# Side-chain chemistry of a minibinder against a Bacillota periplasmic binding protein

A surface that mixes acidic, basic and nonpolar side chains poses a chemical problem: a binder must cover the greasy groups without leaving the charged ones stripped of water and unpaired. The largely helical site on this target, a periplasmic binding protein domain-containing protein from Bacillota, presented such a mixture.

Target sequence: MKKKIAYSILAGSLLSTGILAGCADVTTKDNSSNSAATEKTAKEGLAKLPPLKEEQALGEPAGVEKLELTSAEIEKIKEMKPYVGYSVHFGDIASEKVIGQAIKETVESFGGKYTLVDAQRNLNKQISDVESLILKKVDGVVAIGVDTAAFGPAVKKLNDAKIPVVLGGGPPNQGEFVSLVDPDGYGGGFEAGKALVKELKEKGIKSKSLATVGLRSYILTCEQRVRGFEDAVREEGYKIVARGQADTADQAQQEFENIMTANPDIVGAFGVYETPALGMEAAVRSSGRDDVLVVTHDLSDHLAQGMQKEGGIVVFTSSQDLYAEGKYKTLALLKKMAGGEVPKYVTVPTLATSSDNVDEVYDKVFFNK

The starting minibinder had 71 residues and met the site with two helices.

Starting sequence: DEREEELEDLIFYLQLAYQRLMRFLQNQADDNDSSSSSSGSGGGSPKDRKRFERLRERFVEAMEDLLEFLA

Co-folded model of the target and the binder:
């Protein structure tokens, strides 16, 4: 080996000087003048979130079974030996690296060629990256835009070159694409909500007050996760009494501490991905509460190993099926190139993950085992 | 080129498997440093041994894949 293996990842904790509650819901405060006895008046909770405009434009998603190839399509693709370019918004995070590996392996399983261009979080670089794929004469492109709406000019360049493109992350503001193939954020949130209710009932916890902590930033799949969670818990008579927003674990910890202080009857919450969920877990631990559970979405080794510990507060996650995401993005592209019908919008199911199966799920989604 | 990309992929999976194994071993060491005489979930439980063997297997497989590539 001519190069040393010298990669270390240090998780530094930043000292937070955060002082104040940001996103506490002050608009639904009930006037409790009617509470003269120990009987409580149940709050209605927060109103349902509005529909997402992207979903109105895309319609109902199809399942991944619509991307399966016929024998005739497989033969055409093997004869074609397609050259596929992958334009990734950034590839320096383990999950994005695994998705790229799945695309590569899928292309190569048909005798095709693969090339990767990494935008490194720079939209202008990504537009140039797409131009370089056109110059390399790729037969098709899979792309995840740095800014999915503003990626539209790059999609138009591919259209002008008559190169089919499959997208992830969300629809562009212009251009034609074969399909948007993304994880089922709504379904993943829904399964997390079902799991939370199940755990609360098993523990005999009577309160039905829940919260969510989403992102300050806008990401379509994260907005879908929150809506799925809320719908699932509302079906069981639970209510959302607070919605926090945080982009970091420290922000999520502070936000959830404030939420629990303002809403002492909260018994559970959804963190929109694993990093805020770990911050929310820290908030629950610092409060000394033993009647608050957290469910989330996505998987990391830190979360996976924490879920294995006795007394874990994060009891469920909807894990992205990373190899399936890369595979089905690629199959959508290849099916179109073979002349098949491809739905405009497809979702990839998540994997329900608890302490019972987290080791198997981790191997499946990170190691393709 | 394609060989350099393949090497980077092999190193990525080795690092991933190594970091998981090291986190597990560190967690086991922290649990064993508890001053209590209670028999909590310390090293040697059947579940912990099964998890260790799983993590070790991924690490060994990643190492063998890298060594095969270099041969």

All structures and binding effects described here were predicted by computation, and none was measured. Each mutant was built from, and compared with, the current lead, meaning the best design up to that point.

## 1. Ile11→Leu/Arg20→Met

In binder helix 1, Ile11 had no stable partner, whereas Arg20 formed salt bridges with target Asp301 and Asp363, lay against Tyr362 and shared a backbone hydrogen bond with Gln305. Engineered into the starting design, the mutations greatly loosened predicted binding. No reliable complex emerged. Loss of the salt bridges was a plausible cause, although the two changes were not separated.

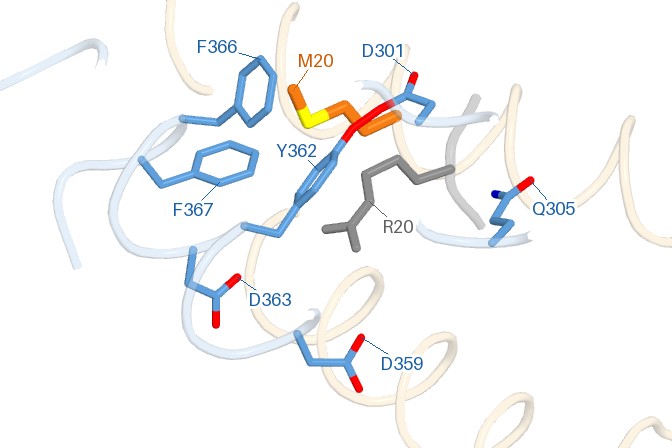
Arg20→Met near target Asp301, Tyr362 and Asp363, with the old side chain gray, the new one orange and target residues blue. In every panel, a dashed line is a polar contact in that particular model; some don't hold up in repeat predictions, and the text doesn't count them.

## 2. Ile11→Asn/Ala17→Met

Binder Ala17, unlike Ile11, touched the target, at Phe367. The predicted outcome was a large loss of affinity. The binder could not be placed with confidence. Methionine may have been too bulky for the space beside the ring, but an effect of the asparagine could not be excluded.

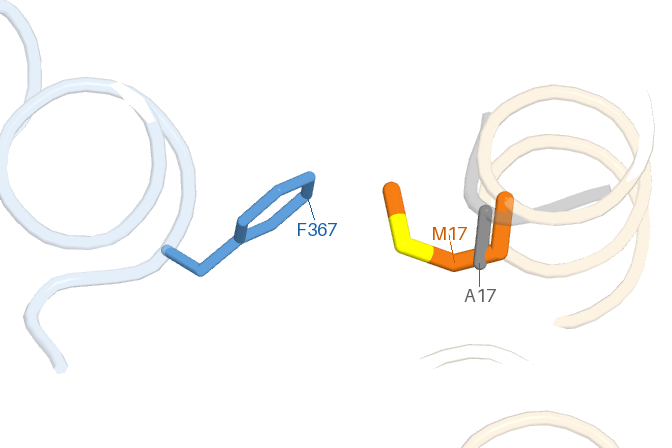
Ala17→Met beside target Phe367.

## 3. Asp9→Phe

Asp9, in binder helix 1, formed salt bridges with target Lys97 and Lys104. Its replacement was predicted to benefit binding, and this mutant became the current lead. Phe9 rested against target Gln101, while binder Tyr13 left that glutamine and gained a hydrogen bond to the backbone of target Phe366. Exposed salt bridges often contribute little, so covering this surface with a ring may have been worth more.

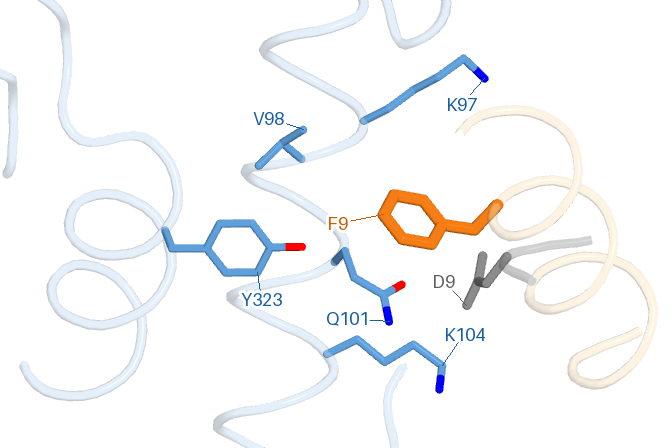
Asp9→Phe among target Lys97, Val98, Gln101 and Lys104.

## 4. Ile11→Thr

In the current lead, binder Ile11 touched target Ile5. Modelled binding held with threonine. The smaller, more polar residue gave up that contact, which therefore seemed dispensable. Like every neutral mutation, this one was not carried forward.

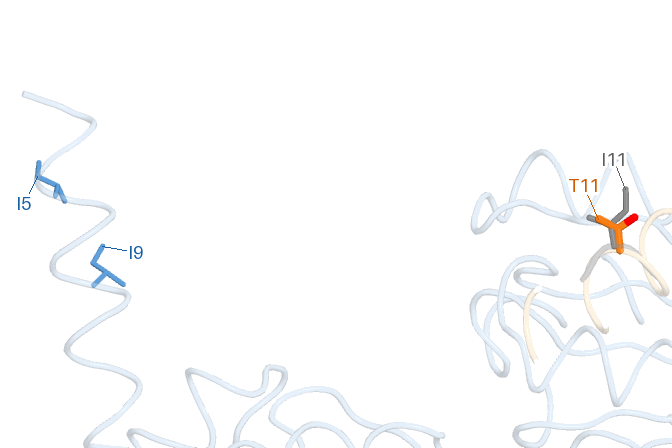
Ile11→Thr near target Ile5 and Ile9.

## 5. Glu5→Arg/Leu7→Val

Early in binder helix 1, Glu5 grazed target Leu116, and Leu7 made no lasting contact. Predicted affinity was neither gained nor lost. Arg5 settled against Leu116 and binder Glu6 paired with target Lys104, but these peripheral contacts apparently added little.

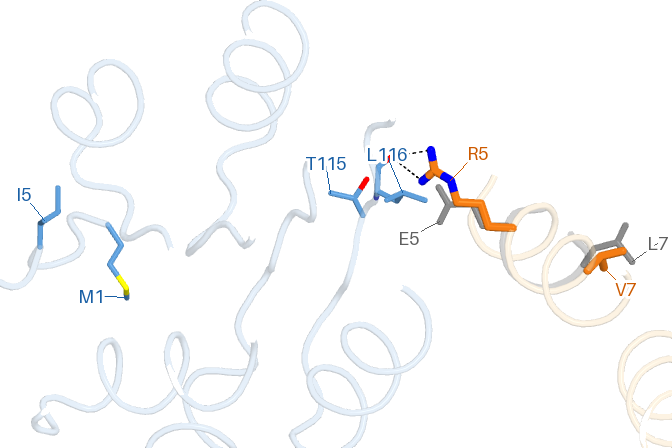
Glu5→Arg/Leu7→Val with target Met1, Ile5, Thr115 and Leu116.

## 6. Glu2→Leu/Arg20→Tyr

Binder Glu2 had no consistent partner, while Arg20 bridged target Asp301 and Asp363. Introduced into the current lead, the pair sharply weakened computed binding. No dependable binding mode was found. Tyrosine could not supply a positive charge to the aspartates, a likely explanation, though its effect was not isolated.

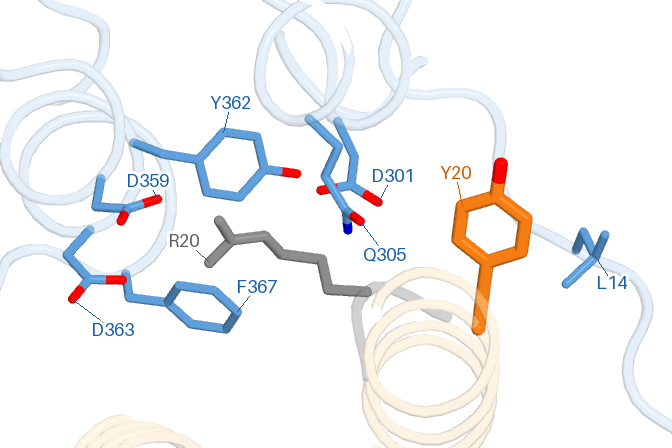
Arg20→Tyr, laid onto the earlier design's pose, near target Asp301, Tyr362 and Asp363.

## 7. Leu70→Val

Leu70, at the end of binder helix 2, lay against target Ile5. The prediction was essentially no change in affinity. The shorter valine lost the contact, again suggesting that Ile5 offered little.

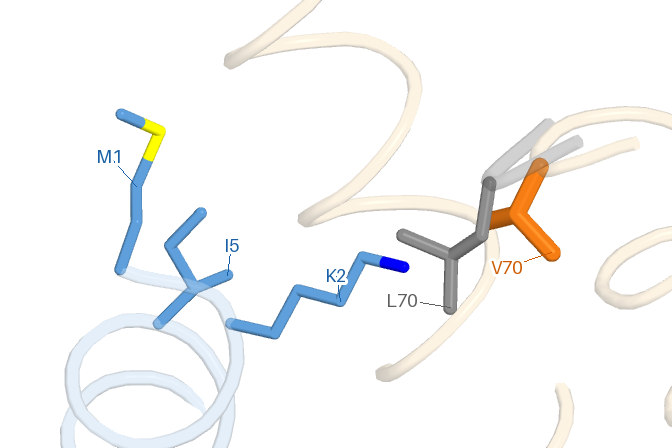
Leu70→Val near target Met1, Lys2 and Ile5.

## 8. Arg58→Glu

Arg58, in binder helix 2, formed a salt bridge with target Asp363 and lay along Phe367 and Lys369. Reversing its charge was predicted to be detrimental to binding. Glu58 still touched Phe367 but brought a negative charge close to Asp363, and binder Arg54 lost contact with target Glu360. Repulsion in place of attraction probably outweighed a new salt bridge between binder Arg20 and target Asp359.

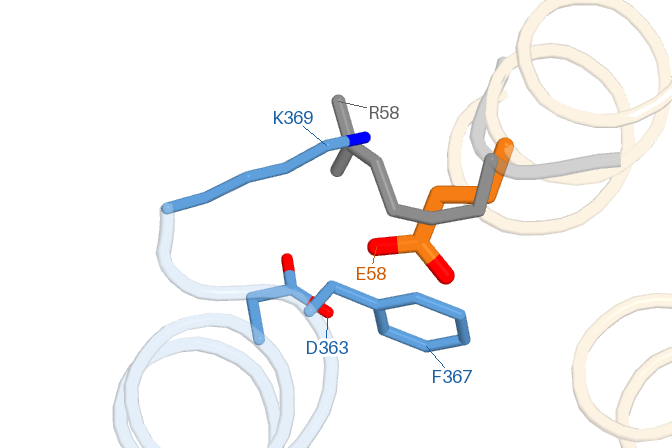
Arg58→Glu with target Asp363, Phe367 and Lys369.

## 9. Ile11→Thr/Arg23→Ala

Binder Ile11 touched target Ile5, while Arg23, further along helix 1, paired with target Asp301 and leaned on His302 and Gln305. Predicted binding worsened. Thr11 made no stable contact, Ala23 only skimmed Asp301 and Gln305, and binder Arg20 and Phe24 lost their backbone hydrogen bonds with Gln305, although Arg20 gained a salt bridge to target Asp359. Because Ile11→Thr alone had been neutral, removal of the arginine was the likely cause.

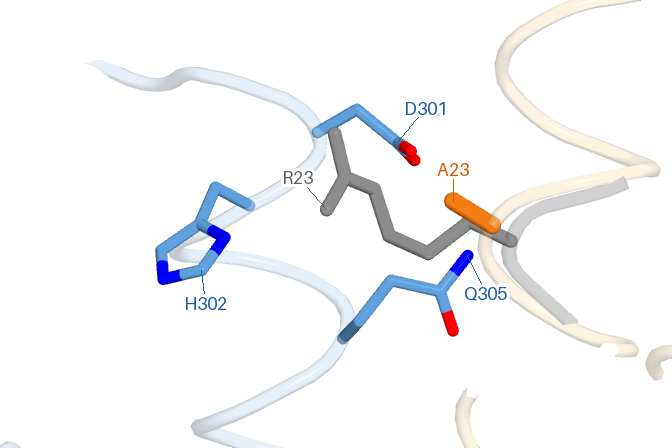
Arg23→Ala facing target Asp301, His302 and Gln305.

## 10. Arg20→Lys

This mutation kept the positive charge with which binder Arg20 engaged target Asp301 and Asp363. Much of the predicted affinity was lost. The model gave no trustworthy complex, so charge alone appeared insufficient. Arginine's longer reach and flat guanidinium group, which can donate hydrogen bonds in several directions, probably supplied what lysine, methionine and tyrosine all lacked.

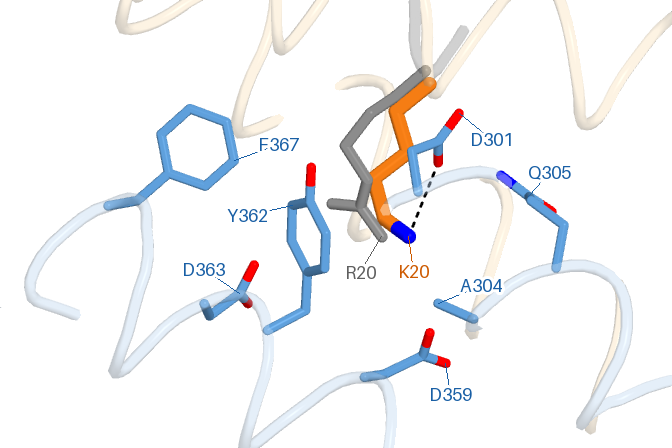
Arg20→Lys among target Asp301, Gln305, Tyr362 and Asp363.

## 11. Tyr13→Gln

Tyr13, in binder helix 1, hydrogen-bonded to target Tyr323 and the Phe366 backbone, and touched Phe367. Placed in the current lead, glutamine tightened predicted binding and was carried forward. Gln13 kept the Phe366 and Phe367 contacts but not the bond to Tyr323, and binder Arg20 gained a salt bridge with target Asp359. The slimmer side chain may have let the helix seat better, though the contacts did not clearly explain the gain.

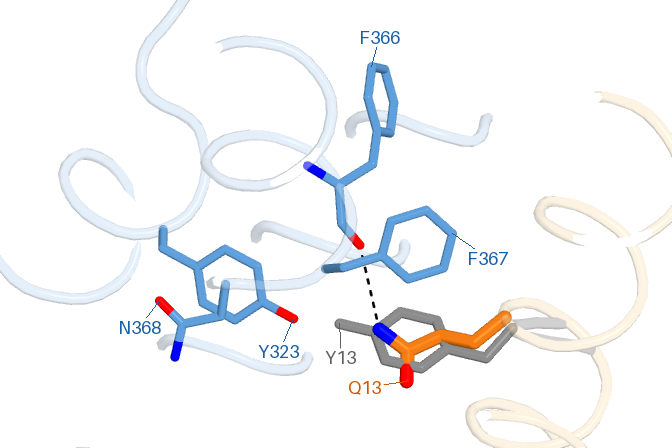
Tyr13→Gln beside target Tyr323, Phe366 and Phe367.

## 12. Glu57→Lys

Glu57, in binder helix 2, had no regular target partner. The computed outcome was unchanged affinity. Lys57 found no partner either, and the salt bridge from binder Glu61 to target Lys369 disappeared at no evident cost.

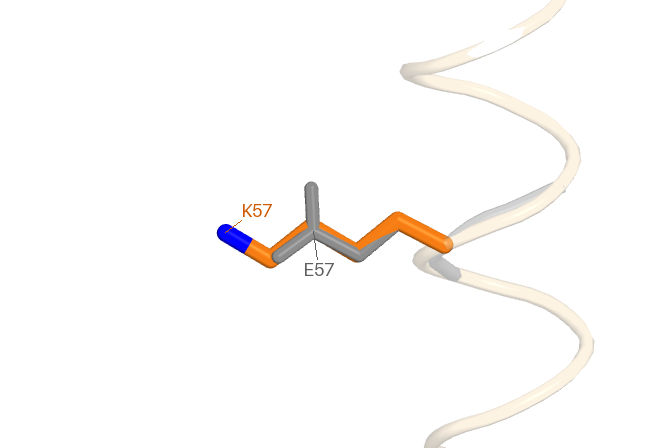
Glu57→Lys, with the old binder laid onto the new pose and no target residue close enough to draw.

## 13. Glu6→Gln/Leu55→Phe

Neither Glu6 in binder helix 1 nor Leu55 in helix 2 consistently touched the target. Together the mutations were predicted to be beneficial, and both entered the current lead. Gln6 hydrogen-bonded to target Gln101 and Lys104, and Phe55 lay against target Asp359. Binder Arg20 lost its salt bridges to Asp301 and Asp359 but bonded to the Asp359 backbone, and binder Lys47 replaced Arg51 as hydrogen-bond partner of target Gln308. The gain could have come from the amide, the larger ring or both.

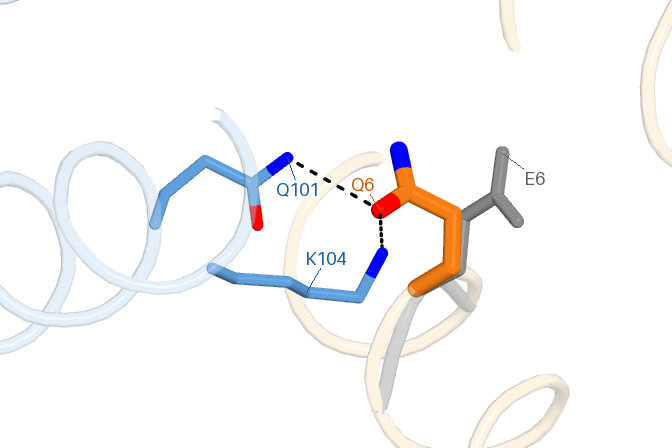
Glu6→Gln with target Gln101 and Lys104.

## 14. Glu8→Asp/Gln15→Ser

Glu8 and Gln15, in binder helix 1, lacked persistent target contacts. Computed binding held. The shorter replacements also stayed unengaged, consistent with solvent-exposed positions.

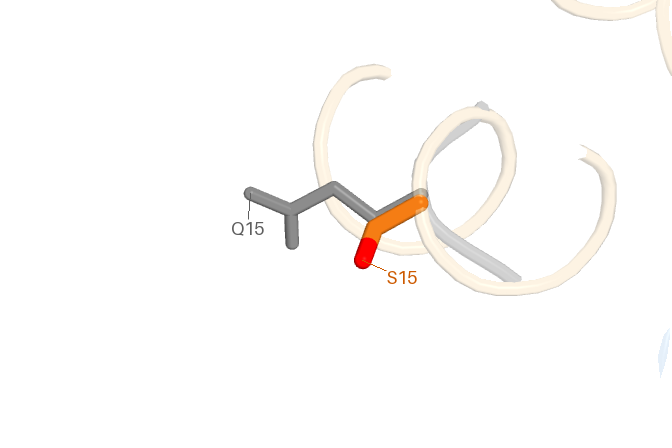
Gln15→Ser, with no target residue near enough to be shown.

## 15. Gln19→Thr

Gln19, in binder helix 1, only brushed target Asp301. Modelled affinity neither rose nor fell appreciably. Threonine made the same glancing contact, so little seemed to depend on this side chain.

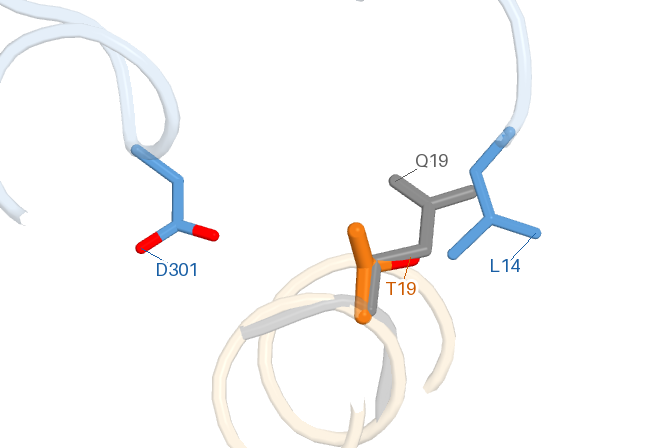
Gln19→Thr near target Leu14 and Asp301.

## 16. Phe12→Met

Phe12, in binder helix 1, covered target Ala94, Lys97 and Val98. Engineered into the current lead, methionine preserved predicted binding. It touched target Leu15, Ala94 and Lys97, while binder Glu5, Glu8 and Phe9 picked up contacts with target Leu116, Lys97 and Val98, respectively. A flexible nonpolar chain, perhaps helped by these neighbours, apparently substituted for the ring.

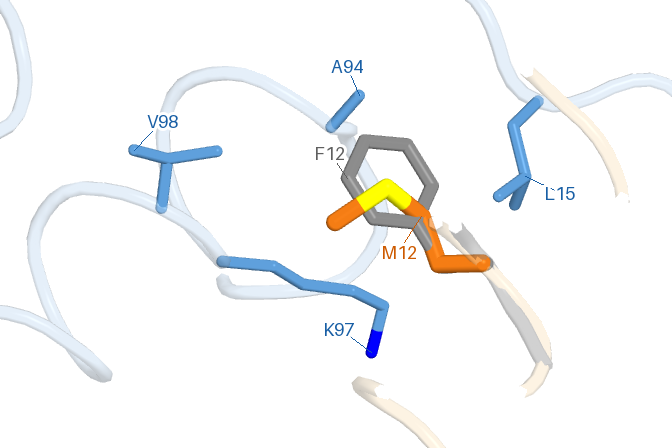
Phe12→Met, with the old binder laid onto the new pose, near target Leu15, Ala94, Lys97 and Val98.

## 17. Ile11→Thr/Asn27→Asp

Binder Ile11 had no stable contact in this lead, while Asn27, late in helix 1, hydrogen-bonded to target Gln305 and touched Lys309. The predicted outcome was no change in affinity. Thr11 remained unengaged, and Asp27 traded the hydrogen bond for a salt bridge with Lys309, seemingly an even exchange.

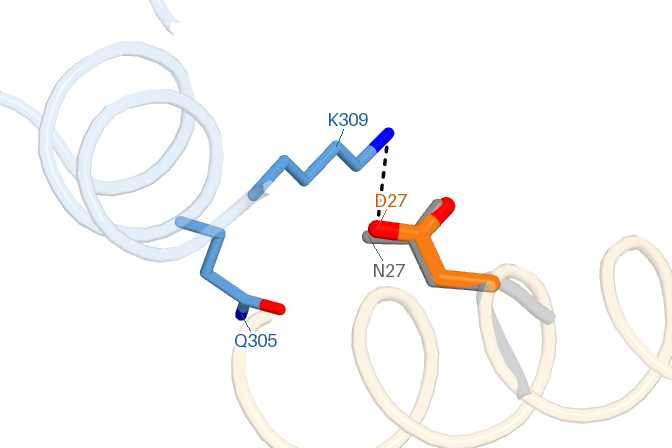
Asn27→Asp, with the old binder laid onto the new pose, beside target Gln305 and Lys309.

## The final design and the preferences of the site

The best design carried Glu6→Gln/Asp9→Phe/Tyr13→Gln/Leu55→Phe. Its interface was modelled with confidence, and its predicted binding was far better than that of the starting design.

Final sequence: DEREEQLEFLIFQLQLAYQRLMRFLQNQADDNDSSSSSSGSGGGSPKDRKRFERFRERFVEAMEDLLEFLA

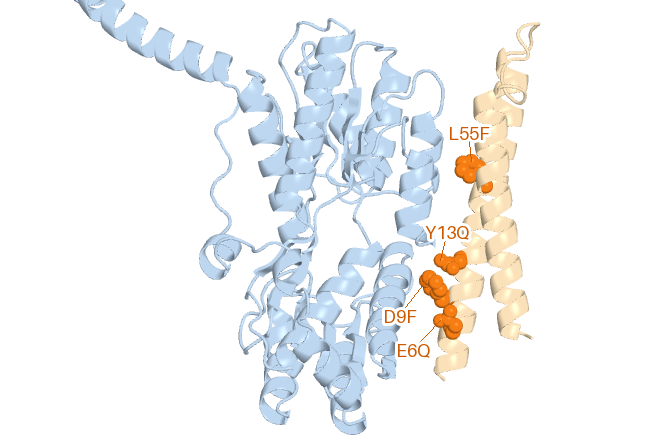
The final complex, with the target pale blue, the binder pale orange and side chains that differ from the start as orange spheres.

The predictions favored arginines at binder positions 20, 23 and 58, facing target Asp301 and Asp363. Along the target helix from Ala94 to Lys104, they favored phenylalanine over aspartate at binder position 9 and accepted phenylalanine or methionine at 12. Beside target Phe366 and Phe367, they preferred glutamine to tyrosine at binder position 13, alongside the retained Leu16 and Ala17. Binder Gln6 and Phe55 were supported only as a pair, and changes at the fringe were mostly neutral.

The predictions argued against replacing binder Arg20, even with lysine, truncating Arg23, or placing an acid at position 58. With less certainty, they also argued against bulk at position 17.